# A nanobody against a Bacteroidota rubrerythrin family protein

The target is a rubrerythrin family protein from Bacteroidota.

Target sequence: MNNESQVKTAASPANKNTAVKPGNDTGSLRSFFIDGLKDMFWAEKAIIPGLQKLQKLSTCEQLSDAFETHEQQTQKHIARLEKVFQMLGEKAEAKKCKAMEGILKEVDEMVEATPEYSATRDAIAIIAAQKVEHYEIASYGGLVALGHTLGLSQVANMLQKTLDEEEQTDLNLTDIAESHINFEAEQETEPETAAAS

Starting nanobody, numbered sequentially along the chain: QVQLVESGGGLVQAGGSLRLSCAASGSISSIYIMGWYRQAPGKQRELVATIQSNGSTYYADSVKGRFTISRDNAKNTVYLQMNSLKPEDTAVYYCRHSRRQRGGSVPYWGQGTQVTVSS

All structures here are computed, and every effect on binding is inferred from those models rather than measured.

## The binder loops facing target D175, E178 and S179

The first candidate carries R96G in the nanobody's CDR3 and is predicted to bind far worse than the starting design, which serves as the baseline. R96 forms a salt bridge with target E178, whereas the glycine variant has no reliable modelled pose. Glycine removes the charge and the whole side chain, and may also loosen the base of the loop, so the salt bridge need not be the explanation.

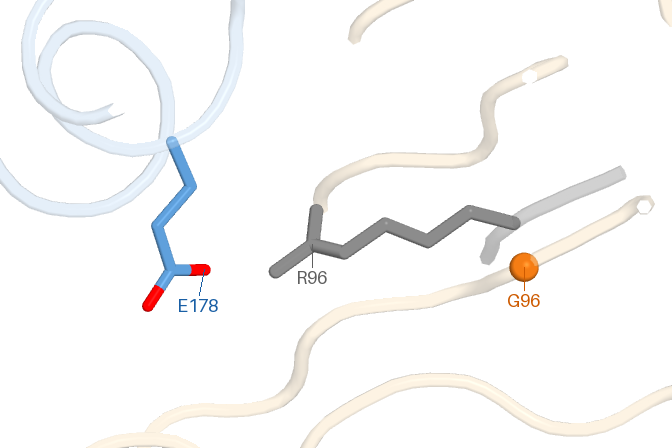
R96G beside target E178, with the old side chain in gray, the new one in orange and target residues in blue. These views use one predicted model apiece and draw its polar contacts as dashes; the text goes by what most predictions agree on, which may be fewer bonds.

Pairing I33E in CDR1 with S98T in CDR3 also gives much worse predicted binding. In the baseline, I33 rests against target D175 and E178, and S98 donates a hydrogen bond to E178. The candidate cannot be placed with confidence. A glutamate beside two acidic residues would plausibly be repelled, though the swaps are not tested separately.

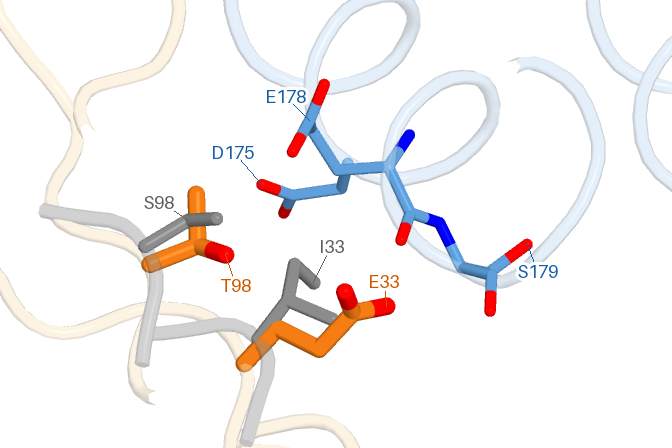
I33E and S98T laid onto the baseline pose, near target D175, E178 and S179.

With I33H and the CDR2 swap T50S, the nanobody is again expected to bind far worse, and its position on the target is uncertain. Histidine puts a polar ring where I33 meets target D175 and E178. Serine keeps the hydroxyl with which T50 bonds to the backbone of target S179, but lacks a methyl group for packing there. Either change could be responsible.

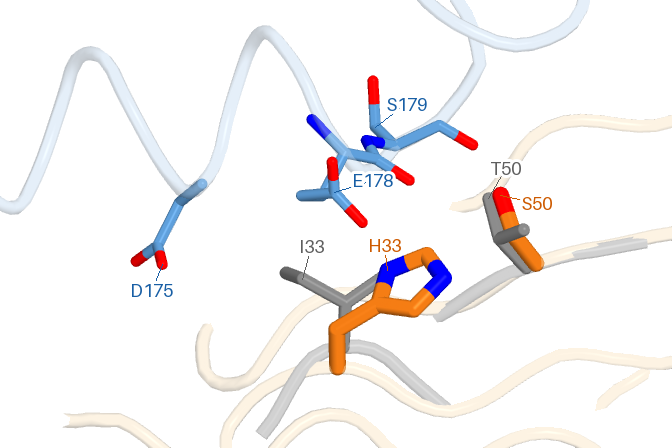
I33H and T50S superimposed on the baseline pose, with target D175, E178 and S179.

S98L is predicted to bind better. Leucine gives up the serine's hydrogen bond to target E178 and lies against that residue instead, while binder I33 gains a contact with target S179. The salt bridge from binder R96 to E178 disappears, so it is evidently dispensable in the model. Added packing, perhaps along the glutamate's carbon stem, seems to outweigh the lost polar bonds. This candidate becomes the baseline.

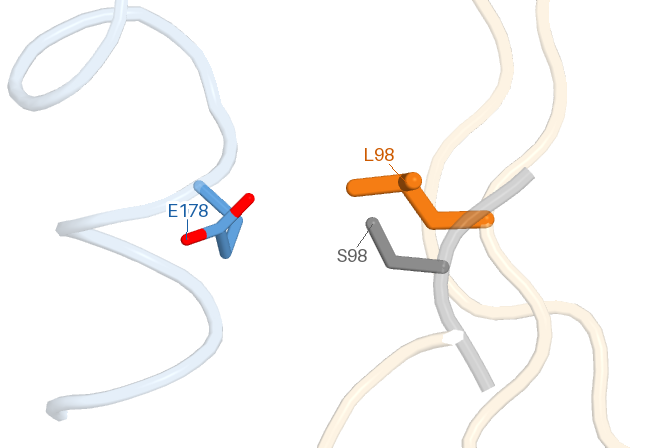
S98L next to target E178.

## CDR2 near target H180 and CDR3 near target L171

A candidate combining Y58L in CDR2 with R100H in CDR3 is predicted to bind much worse. Y58 packs against target H180 and E184 and hydrogen-bonds to E184, while R100 lies along target L171 and forms a salt bridge with D175. Leucine has no ring or hydroxyl, and histidine is shorter than arginine and mostly uncharged. No dependable pose emerges, and the loss cannot be divided between the swaps.

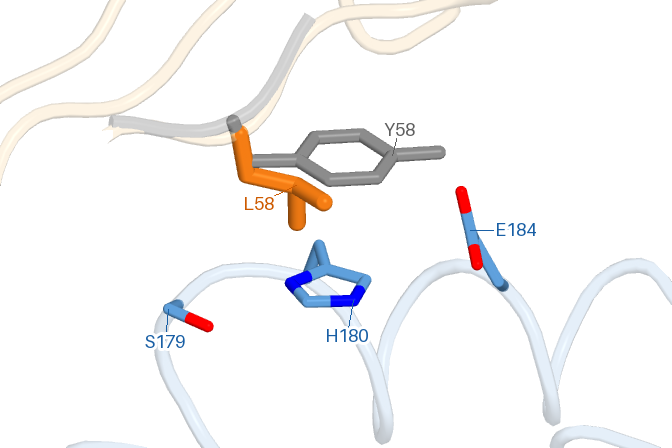
Y58L placed on the baseline pose, near target S179, H180 and E184.

Predicted binding falls steeply with S56T and Y58A, both in CDR2. S56 only grazes target Q62, and threonine adds just a methyl group. Alanine removes the entire ring that covers target H180 and E184. That makes Y58A the likelier cause, but the pair is tested together and yields no trustworthy pose.

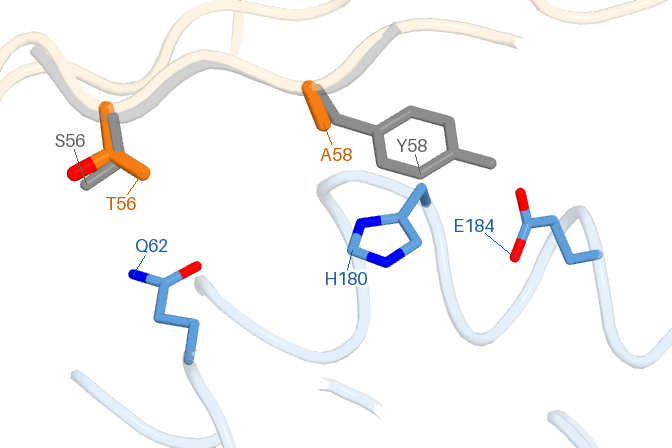
Y58A and S56T overlaid on the baseline pose, with target Q62, H180 and E184.

R100Y on its own is predicted to bind far worse, with no settled position on the target. Arginine suits this spot because its long stem can pack on target L171 while its charged tip pairs with D175. Tyrosine offers a packing surface but no positive charge, which suggests that the charge, the flexible reach or both matter.

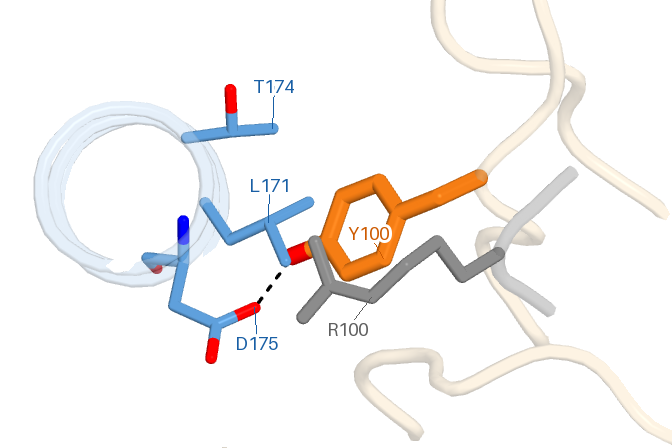
R100Y among target L171, T174 and D175.

The CDR3 swap S105R makes predicted binding much worse. Serine sits at the edge of contact with target T174 and E178, and the arginine variant cannot be docked convincingly. A positive charge looks attractive near a glutamate, but this long side chain may fit poorly or disturb the loop. The contacts do not reveal which.

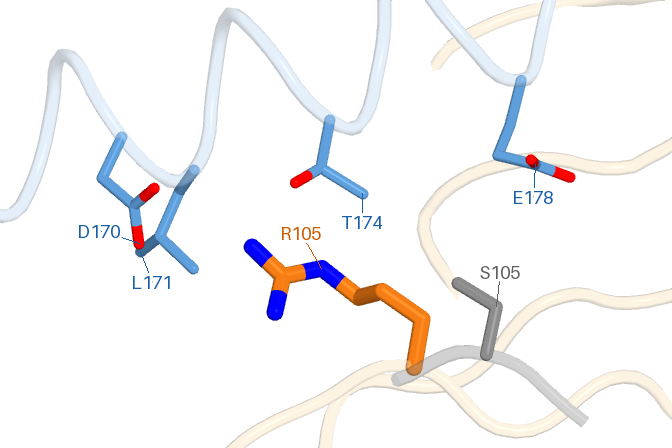
S105R near target D170, L171, T174 and E178.

Together, R100N and S105D are expected to bind far worse than the baseline. Asparagine is short and neutral, so it cannot reproduce R100's salt bridge to target D175. Aspartate brings a negative charge to a position that skims target T174 and E178. Both make CDR3 a poorer electrostatic match for this acidic helix, although without a reliable pose neither can be singled out.

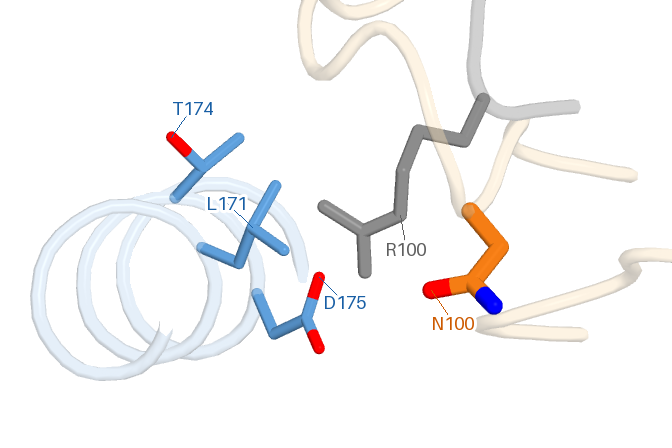
R100N laid onto the baseline pose, beside target L171, T174 and D175.

For Y58N, the prediction is much worse binding, and the pose is unresolved. Asparagine can form hydrogen bonds, but it has neither the reach of tyrosine toward target E184 nor its broad face against H180. Polarity alone appears to be insufficient here.

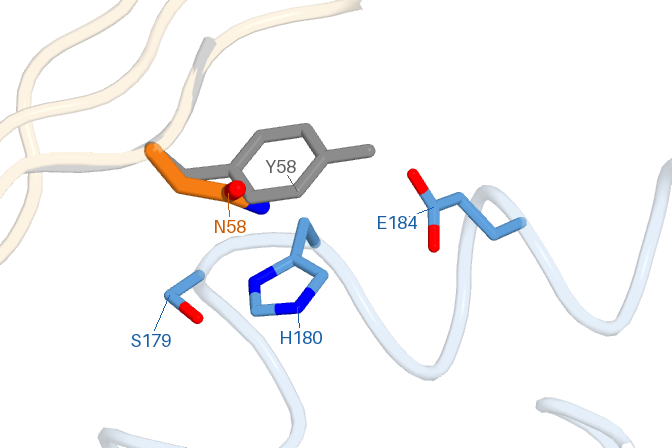
Y58N superimposed on the baseline pose, with target S179, H180 and E184.

## CDR1 and CDR3 along target T174 to E178

Y32G in CDR1, combined with L98Q, leaves predicted binding about the same. Binder position 32 only brushes target D175 as either tyrosine or glycine, and Q98 packs on target E178 as leucine does. Elsewhere, binder Q52 gains contact with D175 and the R96 salt bridge to E178 returns, without a net benefit. Position 98 may tolerate a polar side chain that still packs, though the swaps could be offsetting each other. The baseline keeps Y32 and L98.

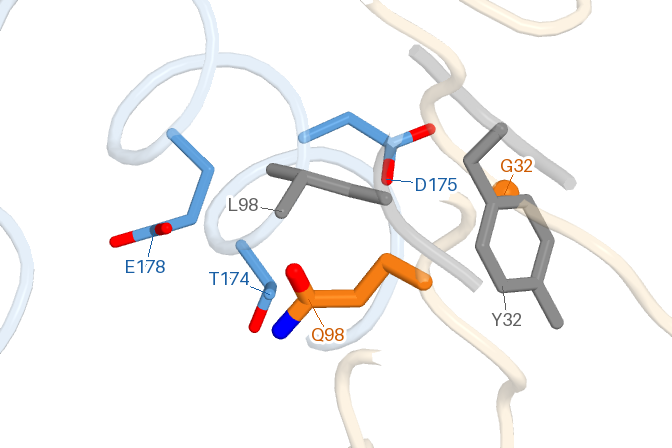
L98Q and Y32G near target T174, D175 and E178.

## CDR2 across target Q62, H180 and E184

The candidate with Y58H and R100Q is predicted to bind far worse and has no credible pose. Histidine retains an aromatic ring, but a smaller one than the tyrosine lying over target H180 and E184. Glutamine keeps part of the stem that meets target L171 and loses the charge that pairs with D175. Because both positions change, this says little about histidine alone.

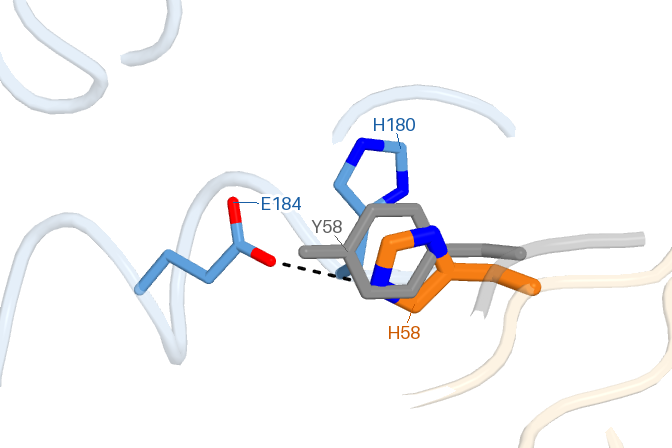
Y58H beside target H180 and E184.

S56L is expected to bind worse. Like serine, leucine makes only glancing contact with target Q62, and binder Q52 loses its packing against target S179. The extra hydrophobic bulk gains no useful contact and may shift its CDR2 neighbour.

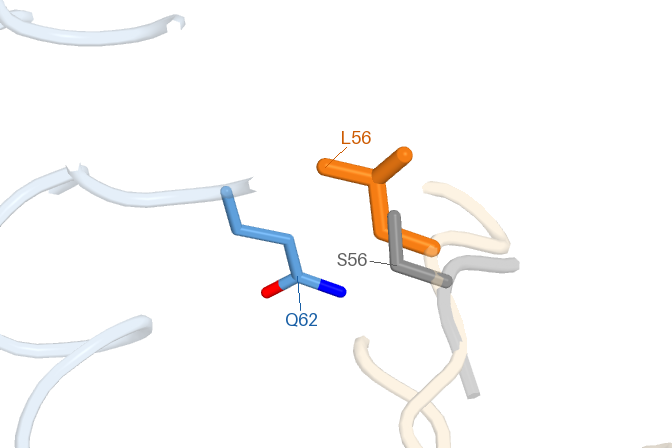
S56L next to target Q62.

Made alone, Y58L gives far worse predicted binding and an uncertain pose. This swap is therefore enough to cause a large loss without R100H. Leucine is hydrophobic, but it lacks the flat ring that covers target H180 and E184 and cannot hydrogen-bond to E184.

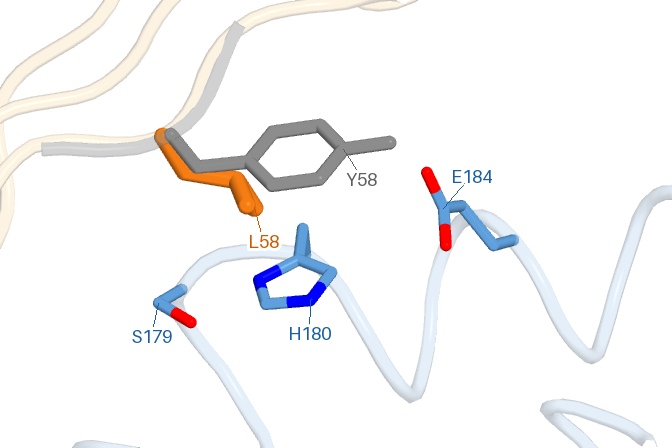
Y58L overlaid on the baseline pose, near target S179, H180 and E184.

Y58W is predicted to bind better. Tryptophan keeps the packing against target H180 and E184, and makes a hydrogen bond to H180 in place of tyrosine's bond to E184. Given the losses with leucine and asparagine, the position seems to call for a large aromatic side chain, possibly helped by a hydrogen-bond donor. W58 joins L98 in the baseline.

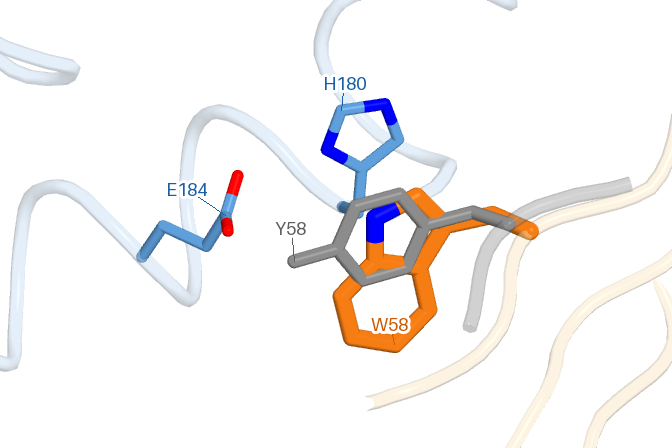
Y58W against target H180 and E184.

## Binder positions 105 and 32 around target T174

With S105L, predicted binding is worse. Leucine packs against target T174 and E178, which serine hardly reaches. However, binder R100 loses its salt bridge to target D175, and binder I33 loses contact with target S179. The local gain appears to cost more elsewhere, and the swap is not kept on its own.

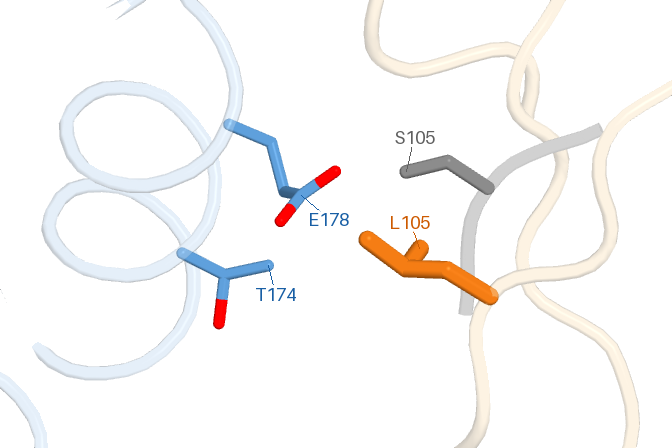
S105L beside target T174 and E178.

Y32S together with S105L is predicted to bind better than the baseline. In the baseline model, which now contains W58, Y32 packs on target T174 and D175, whereas S32 only grazes D175. L105 again packs on T174 and E178, and binder I33 again loses S179, but the salt bridge from R100 to D175 survives.

This candidate differs from the preceding one only by Y32S, so that swap accounts for the turnaround when L105 is present. Y32 and L105 both meet target T174, and shrinking one may make room for the other. Y32S is not tested alone. Both swaps are carried forward.

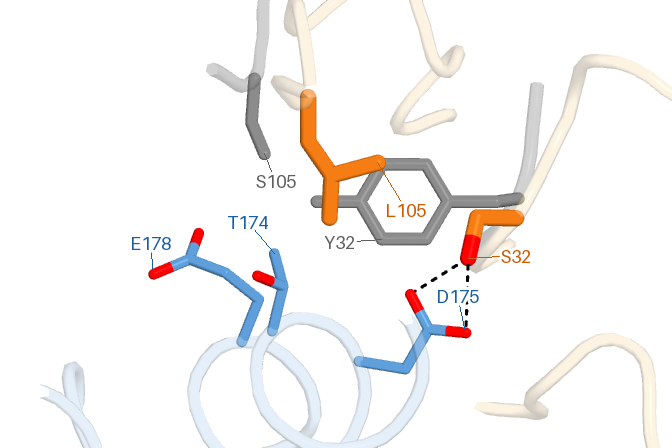
S105L and Y32S around target T174, D175 and E178.

## The resulting interface

The best design carries Y32S, Y58W, S98L and S105L. It is predicted to bind far better than the starting nanobody, with moderate confidence in the modelled interface.

Its sequence is: QVQLVESGGGLVQAGGSLRLSCAASGSISSISIMGWYRQAPGKQRELVATIQSNGSTWYADSVKGRFTISRDNAKNTVYLQMNSLKPEDTAVYYCRHLRRQRGGLVPYWGQGTQVTVSS

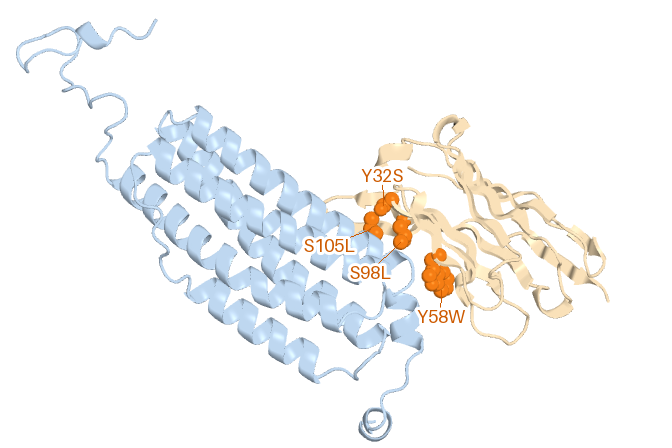
The whole complex, with the target in pale blue, the nanobody in pale orange and side chains that differ from the start as orange spheres.

## What this target wants from a binder

The predictions favor a binder that packs along the mostly helical target surface from L171 to E184 and places its charges selectively. At one end, they favor arginine at binder position 100, lying on target L171 and pairing with D175. At the other, they favor a large aromatic residue at position 58 over target H180 and E184, with tryptophan ahead of tyrosine. The W58 hydrogen bond is absent from the best design's model, so packing looks like its steadier contribution.

Between these ends, the models retain binder I33 against target D175 and E178, T50 bonded to the backbone of S179, and Q52 bonded to Q62 and packed on S179. The nanobody's framework residues Y37 and L47 cover target F183, with L47 also meeting H180, though neither is varied. Near target E178, the predictions favor leucine over serine at binder position 98, even though L98 is not a main contact in the best design. Leucine at 105 is favored when paired with a small residue, here serine, at 32.

The swaps to avoid, on these predictions, are glycine at binder position 96, smaller nonaromatic residues at 58, leucine at 56, arginine at 105, leucine at 105 alongside Y32, and replacements for R100 that drop its charge. Acidic residues at 33 or 105 also look unfavorable beside the target's own acids, although that evidence comes only from paired swaps.